A tyrosine on one of the target's helices offered an aromatic ring to the binder, in a site that also held isoleucines, a loop proline, a phenylalanine and several lysines. The target was the BTB domain of Root phototropism protein 2 from Arabidopsis thaliana, and the binder was a helical minibinder of 78 residues.

Target sequence: TDVVVEVGEANFSLHKFMLVAKSNYIRKLIMESKDSDVTRINLSDIPGGPEIFEKAAKFCYGVNFEITV

Starting binder sequence: SPPPSSSEEELIIALFILVIAGGADDKDEAKEVIKEAKKLGFTKEDLAKLLDKAVDKYPDLKKKYPEAIEELKKIILE

Co-folded model of the target and the binder:
Amino acid sequence: TDVVVEVGEANFSLHKFMLVAKSNYIRKLIMESKDSDVTRINLSDIPGGPEIFEKAAKFCYGVNFEITV
Amino acid sequence: SPPPSSSEEELIIALFILVIAGGADDKDEAKEVIKEAKKLGFTKEDLAKLLDKAVDKYPDLKKKYPEAIEELKKIILE
């Protein structure tokens, strides 16, 4: 994993490549980051919080991919 | 094909929220979500109602992104 997405109290360790292919919003946040190691982005303001983000992330990976929280 | 399930509805709601949070600047992203939803059996009328459900369930959407919601609704009904 090479990105941590923070949503409220939840942290999702994910892969930039899978997210940026499907979401221009997440791609823009990653591109704005200056992190040199693991990129950390904050989505605590997303309506629906971590439950909504988890569903959207599964779509980015396809339904058969396991996501680590 | 069977009608969409409640779990499919919640997936599409989550995708609508992600598009709206991005400001609906990339209409191709919105169109891709709509295309995938139609593969699952949603009509455009179903999707317009589903967007209304999303706004009802998550009132912050309208508070924060009223213009993006209207843009997405226009794309759905094209």

No affinity measurements support what follows; the structures and outcomes are all predictions.

In the starting model, the binder laid A14, L15, I17, L18 and A21 of its first helix against the target. Its second helix met target K22, S23, N24 and F59, while later residues gathered around target P47. Each mutation was made on the best design so far, which I call the baseline.

## Design 1: E29A

The E29A variant seemed, in the prediction, to bind far less strongly than the starting baseline. Binder E29, in helix 2, had rested against target S23 and hydrogen-bonded to the backbone of target N24. With alanine, the binder could not be placed reliably. A methyl group cannot make that bond, so the mutation probably removed an anchor.

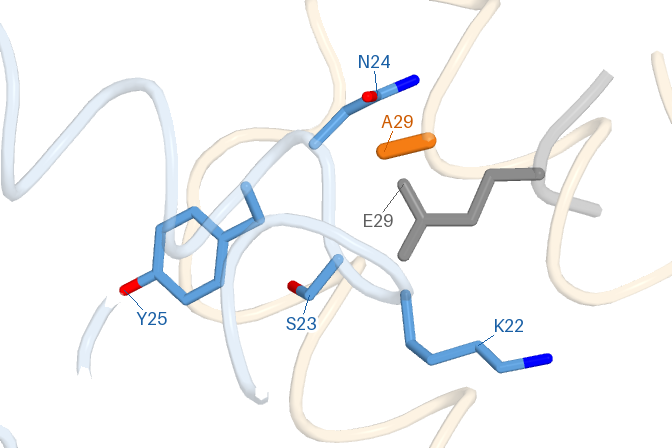
E29A beside target K22, S23, N24 and Y25, with the old side chain in gray, the new one in orange and target residues in blue. Each close-up shows one of several predicted models, with close polar atoms joined by dashes; a bond that most other predictions lack is treated as absent in the text.

## Design 2: D26N

D26N was predicted to leave the binder about as able to bind as before. In this binder loop, asparagine kept the aspartate's hydrogen bond to target N24, though not its packing. Elsewhere, binder D25 lost its salt bridge to target K28, and binder E10 and L18 lost packing against target K55 and I26, respectively. These losses apparently cost little, and the baseline stayed.

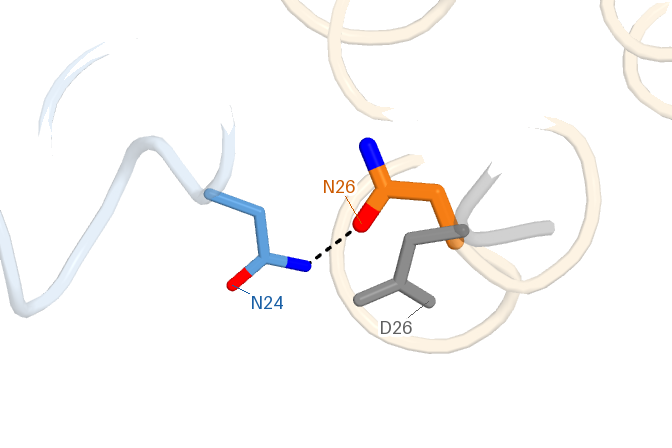
D26N beside target N24.

## Design 3: E71K

The affinity of E71K was estimated to be higher than that of the baseline. Binder position 71 lay in helix 5, where neither glutamate nor lysine made a lasting contact with the target. The charge reversal may have acted within the binder, but the contacts did not explain the gain. E71K was carried forward.

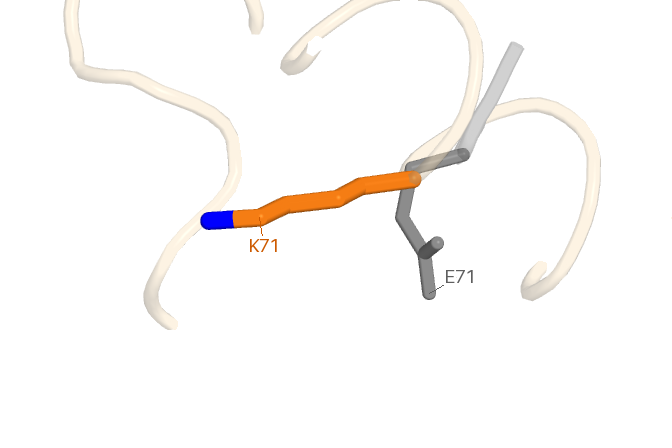
E71K, with no target residue near enough to be drawn.

## Design 4: E29N

Next to the new baseline, E29N was modelled to bind worse. The binder's glutamate had lain against target S23 and N24 and bonded to the N24 backbone, whereas the variant gave no dependable pose. Asparagine can form hydrogen bonds but is shorter and neutral, which suggested that polarity alone was not enough here.

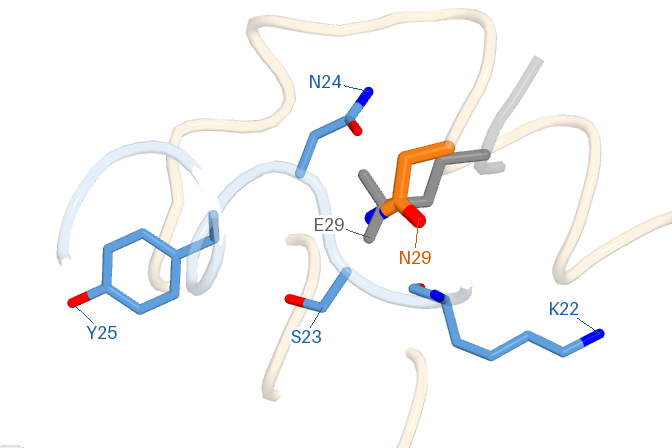
E29N with target K22, S23, N24 and Y25.

## Design 5: Y58N

For Y58N, predicted affinity went sharply down. From a binder loop, Y58 had covered target P47, G48 and I52, and without it the binding arrangement was uncertain. Aromatic rings sit well against proline and the exposed backbone at glycine, and a small amide was presumably a poor substitute.

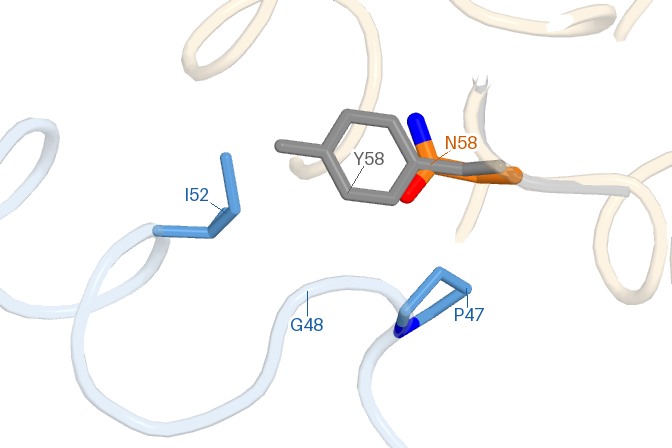
Y58N laid onto the earlier design's pose, with target P47, G48 and I52.

## Design 6: A21E

The calculation suggested that A21E bound much less strongly than the baseline. Binder A21, in helix 1, had touched target Y25. The variant had no trustworthy pose to inspect, but a likely cost was pushing a carboxylate into largely nonpolar surroundings, where it would shed water without finding a compensating charge.

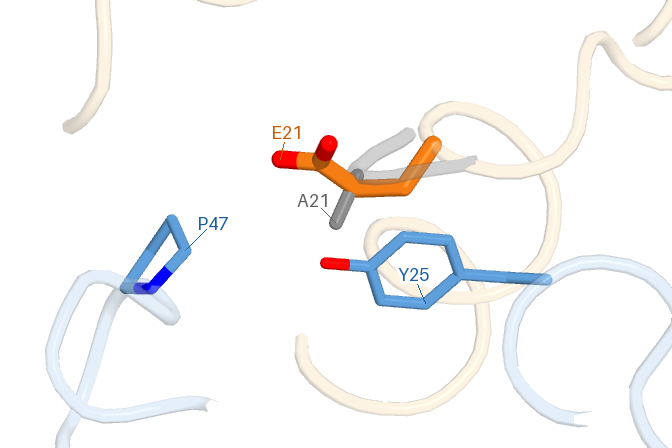
A21E near target Y25 and P47.

## Design 7: Y58V

Y58V was expected to leave the binder far less able to bind. The tyrosine's contacts with target P47, G48 and I52 again gave way to an unsettled complex. Since valine is nonpolar and still fared badly, as asparagine had, I inferred that the position needed the reach and flat face of the ring.

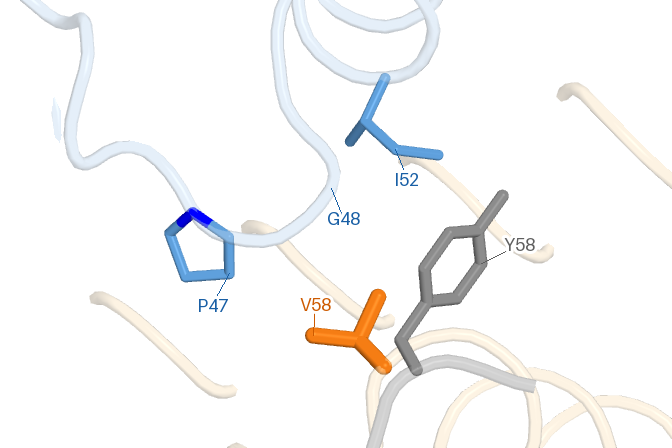
Y58V with target P47, G48 and I52.

## Design 8: A21M

The estimated affinity of A21M was above the baseline's. Where alanine had met only target Y25, methionine also reached I46 and P47. Its flexible, uncharged chain plausibly filled nonpolar space that glutamate had not suited. The gain came despite binder A14 leaving target K55, binder Y65 leaving target P47, and binder K64 losing its hydrogen bond to the target's D45 backbone. A21M joined E71K in the baseline.

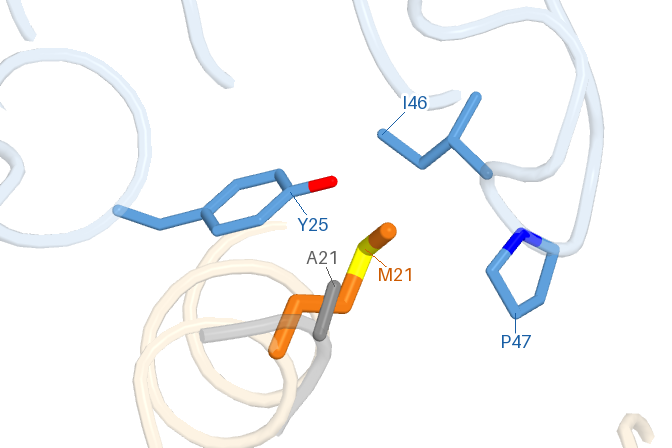
A21M with target Y25, I46 and P47.

## Design 9: E29Y

Compared with that baseline, E29Y bound far worse in the model. The tyrosine leaned on target K22, giving up both the contact with S23 and the backbone hydrogen bond at N24. Alanine, asparagine and tyrosine had now all fallen short, consistent with a need for a carboxylate held at glutamate's length.

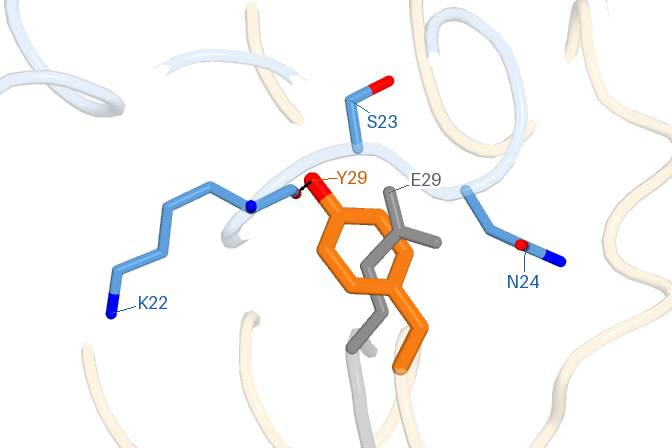
E29Y beside target K22, S23 and N24.

## Design 10: K64N

With K64N, computed affinity was essentially flat. Binder K64, in helix 4, only grazed target D45 by this stage, and asparagine made no persistent contact. The lysine's hydrogen bond had already gone when M21 arrived, so there was probably little left to lose. The baseline kept K64.

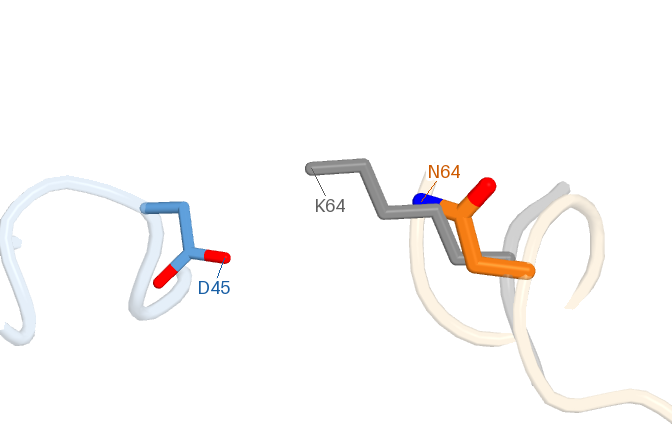
K64N near target D45.

## Design 11: E32D

E32D appeared in the prediction to bind about as strongly as the baseline. Binder E32, in helix 2, had both lain against target K22 and formed a salt bridge with it. The shorter aspartate kept only the salt bridge, so the extra packing seemed to matter little. The mutation was not carried forward.

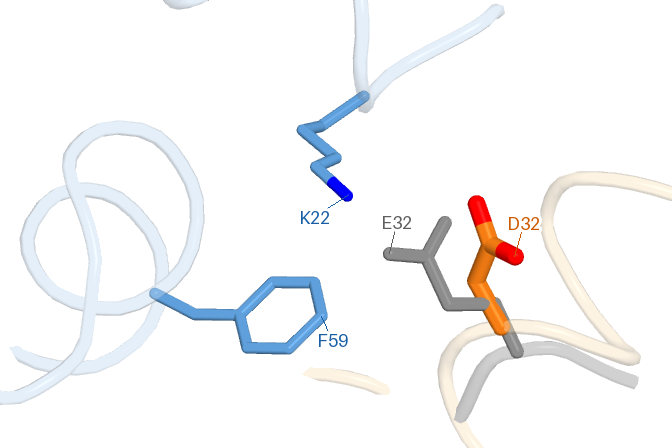
E32D with target K22 and F59.

## Design 12: E10K

E10K was predicted to make the binder less able to bind. At this helix 1 position, both side chains lay against target K55, but the mutation put like charges next to each other. Binder Y58 also lost contact with target I52. Repulsion was a reasonable explanation, although the change at Y58 may have contributed.

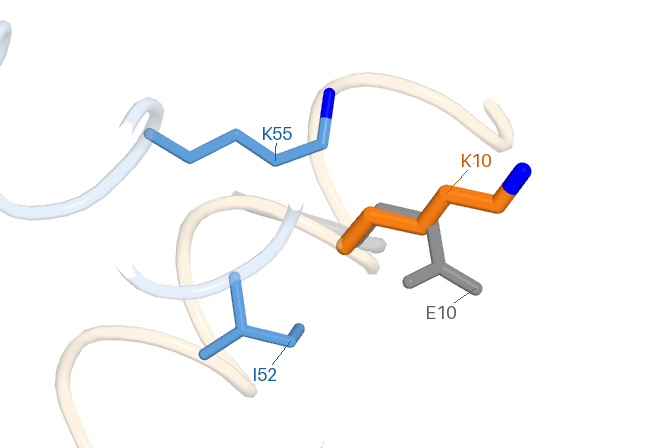
E10K beside target I52 and K55.

## Design 13: M21Y

The affinity estimate for M21Y fell below the baseline's. Tyrosine kept target Y25 and I46, added L43 and D45 with a hydrogen bond to the latter, and let go of P47. Binder A14, D26 and D60 gained contacts with target K55, N24 and P47, respectively, while binder E32 lost its salt bridge to target K22. The added contacts did not pay, perhaps because a rigid ring fitted less easily than methionine and shifted the binder.

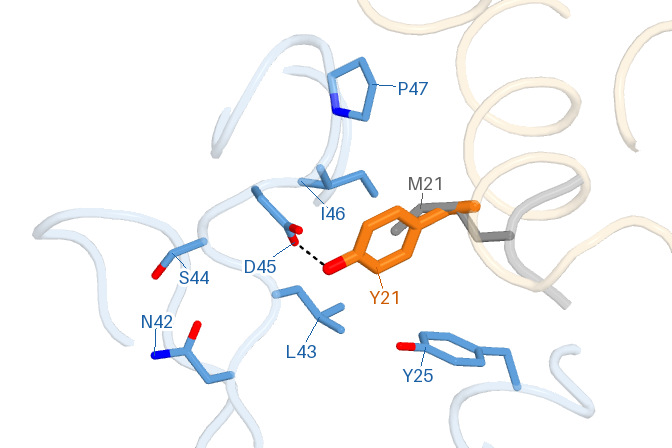
M21Y among target Y25, N42, L43, S44, D45, I46 and P47.

## Design 14: L15P

Set against the baseline, L15P was predicted to bind far better. Leucine in binder helix 1 had touched target A56 and F59, and proline kept only F59. Neighbouring binder A14 gained target K55 and A56, and binder E29 gained target K22, although binder E32 lost its salt bridge to that lysine.

Proline usually strains a helix, so this is no general recipe. Its compact ring, or a local bend, may have let the helix settle closer, but the contacts did not establish why the gain was so large. L15P entered the baseline alongside A21M and E71K.

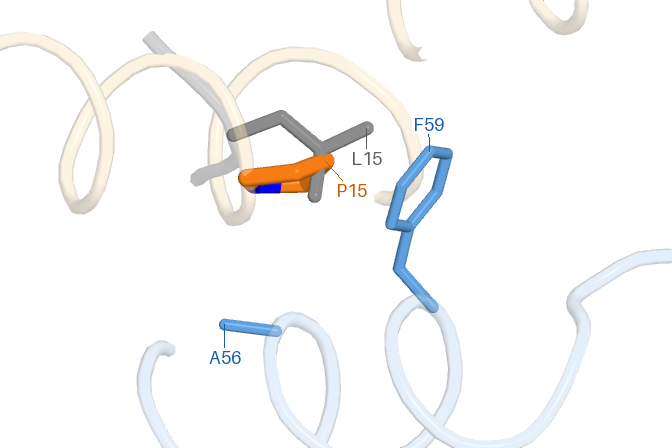
L15P with target A56 and F59.

## Design 15: L18Y

In the model, L18Y seemed to bind less strongly than the updated baseline. Binder L18, in helix 1, had sat against target I26 and A56. Tyrosine kept these and extended to target Y25, L43, I46 and F53, while binder I17 lost target I46. The ring may have crowded its neighbour or buried its hydroxyl without a partner.

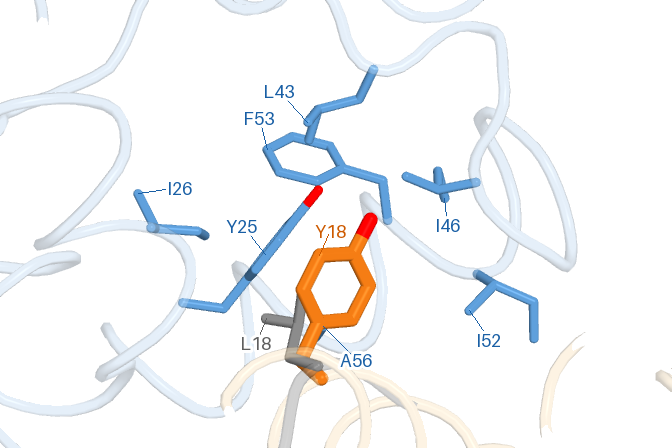
L18Y among target Y25, I26, L43, I46, I52, F53 and A56.

## Design 16: A14I

A14I was expected to leave the binder much less able to bind. Isoleucine met the same target residues as alanine, I52, K55 and A56, but the surrounding interface changed. Binder I17, L18 and E29 lost target I46, I26 and K22, respectively. Binder L18 picked up target F59 and binder K64 formed a salt bridge with target D45, without making up the difference. The added bulk probably wedged helix 1 out of position.

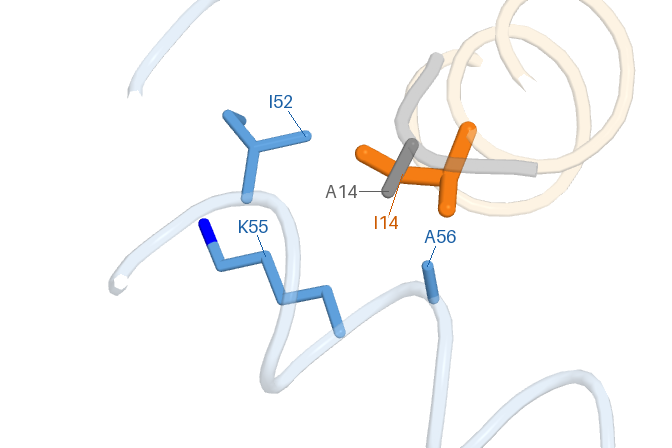
A14I with target I52, K55 and A56.

## Design 17: L18I

The affinity of L18I was estimated to be lower than the baseline's. Isoleucine kept target A56 but exchanged I26 for I46. It has leucine's size and branches nearer the backbone, so together with the tyrosine result this pointed to shape, beyond simple hydrophobicity, as the requirement. The binder kept L18.

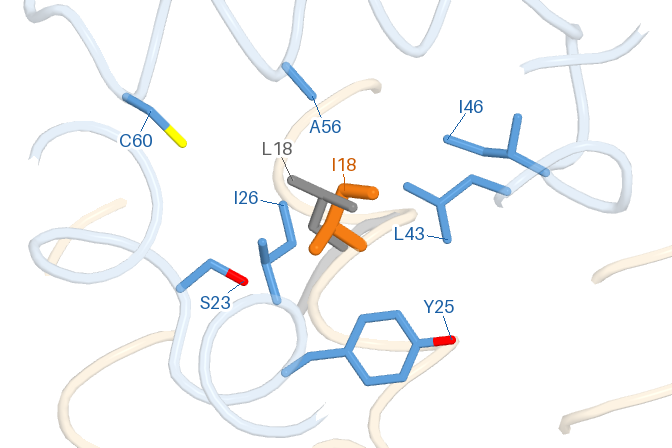
L18I among target S23, Y25, I26, L43, I46, A56 and C60.

## The best design and what the target favored

The best design overall was L15P/A21M/E71K, which had a confidently modelled interface and was predicted to bind far better than the start.

Final binder sequence: SPPPSSSEEELIIAPFILVIMGGADDKDEAKEVIKEAKKLGFTKEDLAKLLDKAVDKYPDLKKKYPEAIEKLKKIILE

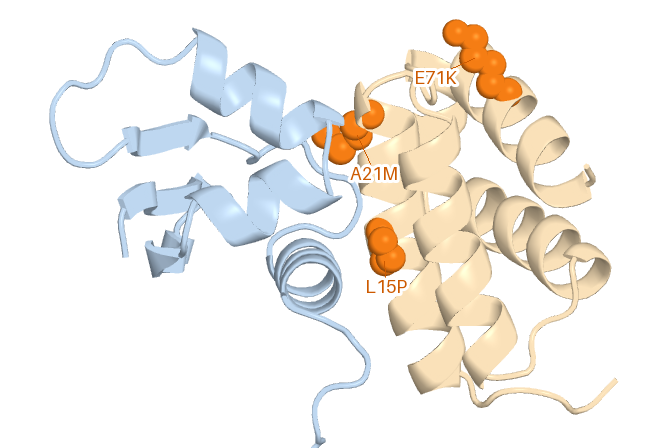
The whole final complex, with the target in pale blue, the binder in pale orange and the side chains that differ from the start as orange spheres.

The predictions favored a closely fitted nonpolar face on binder helix 1. That meant a small alanine at 14 against target I52, K55 and A56, proline over leucine at 15 against target F59, leucine at 18 against target I26 and A56, and a flexible methionine at 21 across target Y25, I46 and P47. Binder L11, I17, V33, E36 and L61 also lined the interface but were never varied.

Around that face, the predictions favored glutamate at binder 29 for the target's N24 backbone, an aromatic ring at binder 58 over target P47, G48 and I52, and glutamate over lysine at binder 10 beside target K55. Binder position 32 accepted either acid and 64 tolerated asparagine, while lysine was preferred at 71 for no reason visible at the interface. The changes to avoid were replacing binder E29, shrinking Y58, adding bulk at 14, putting an acid at 21, using tyrosine at 18 or 21, and moving the branch point at 18.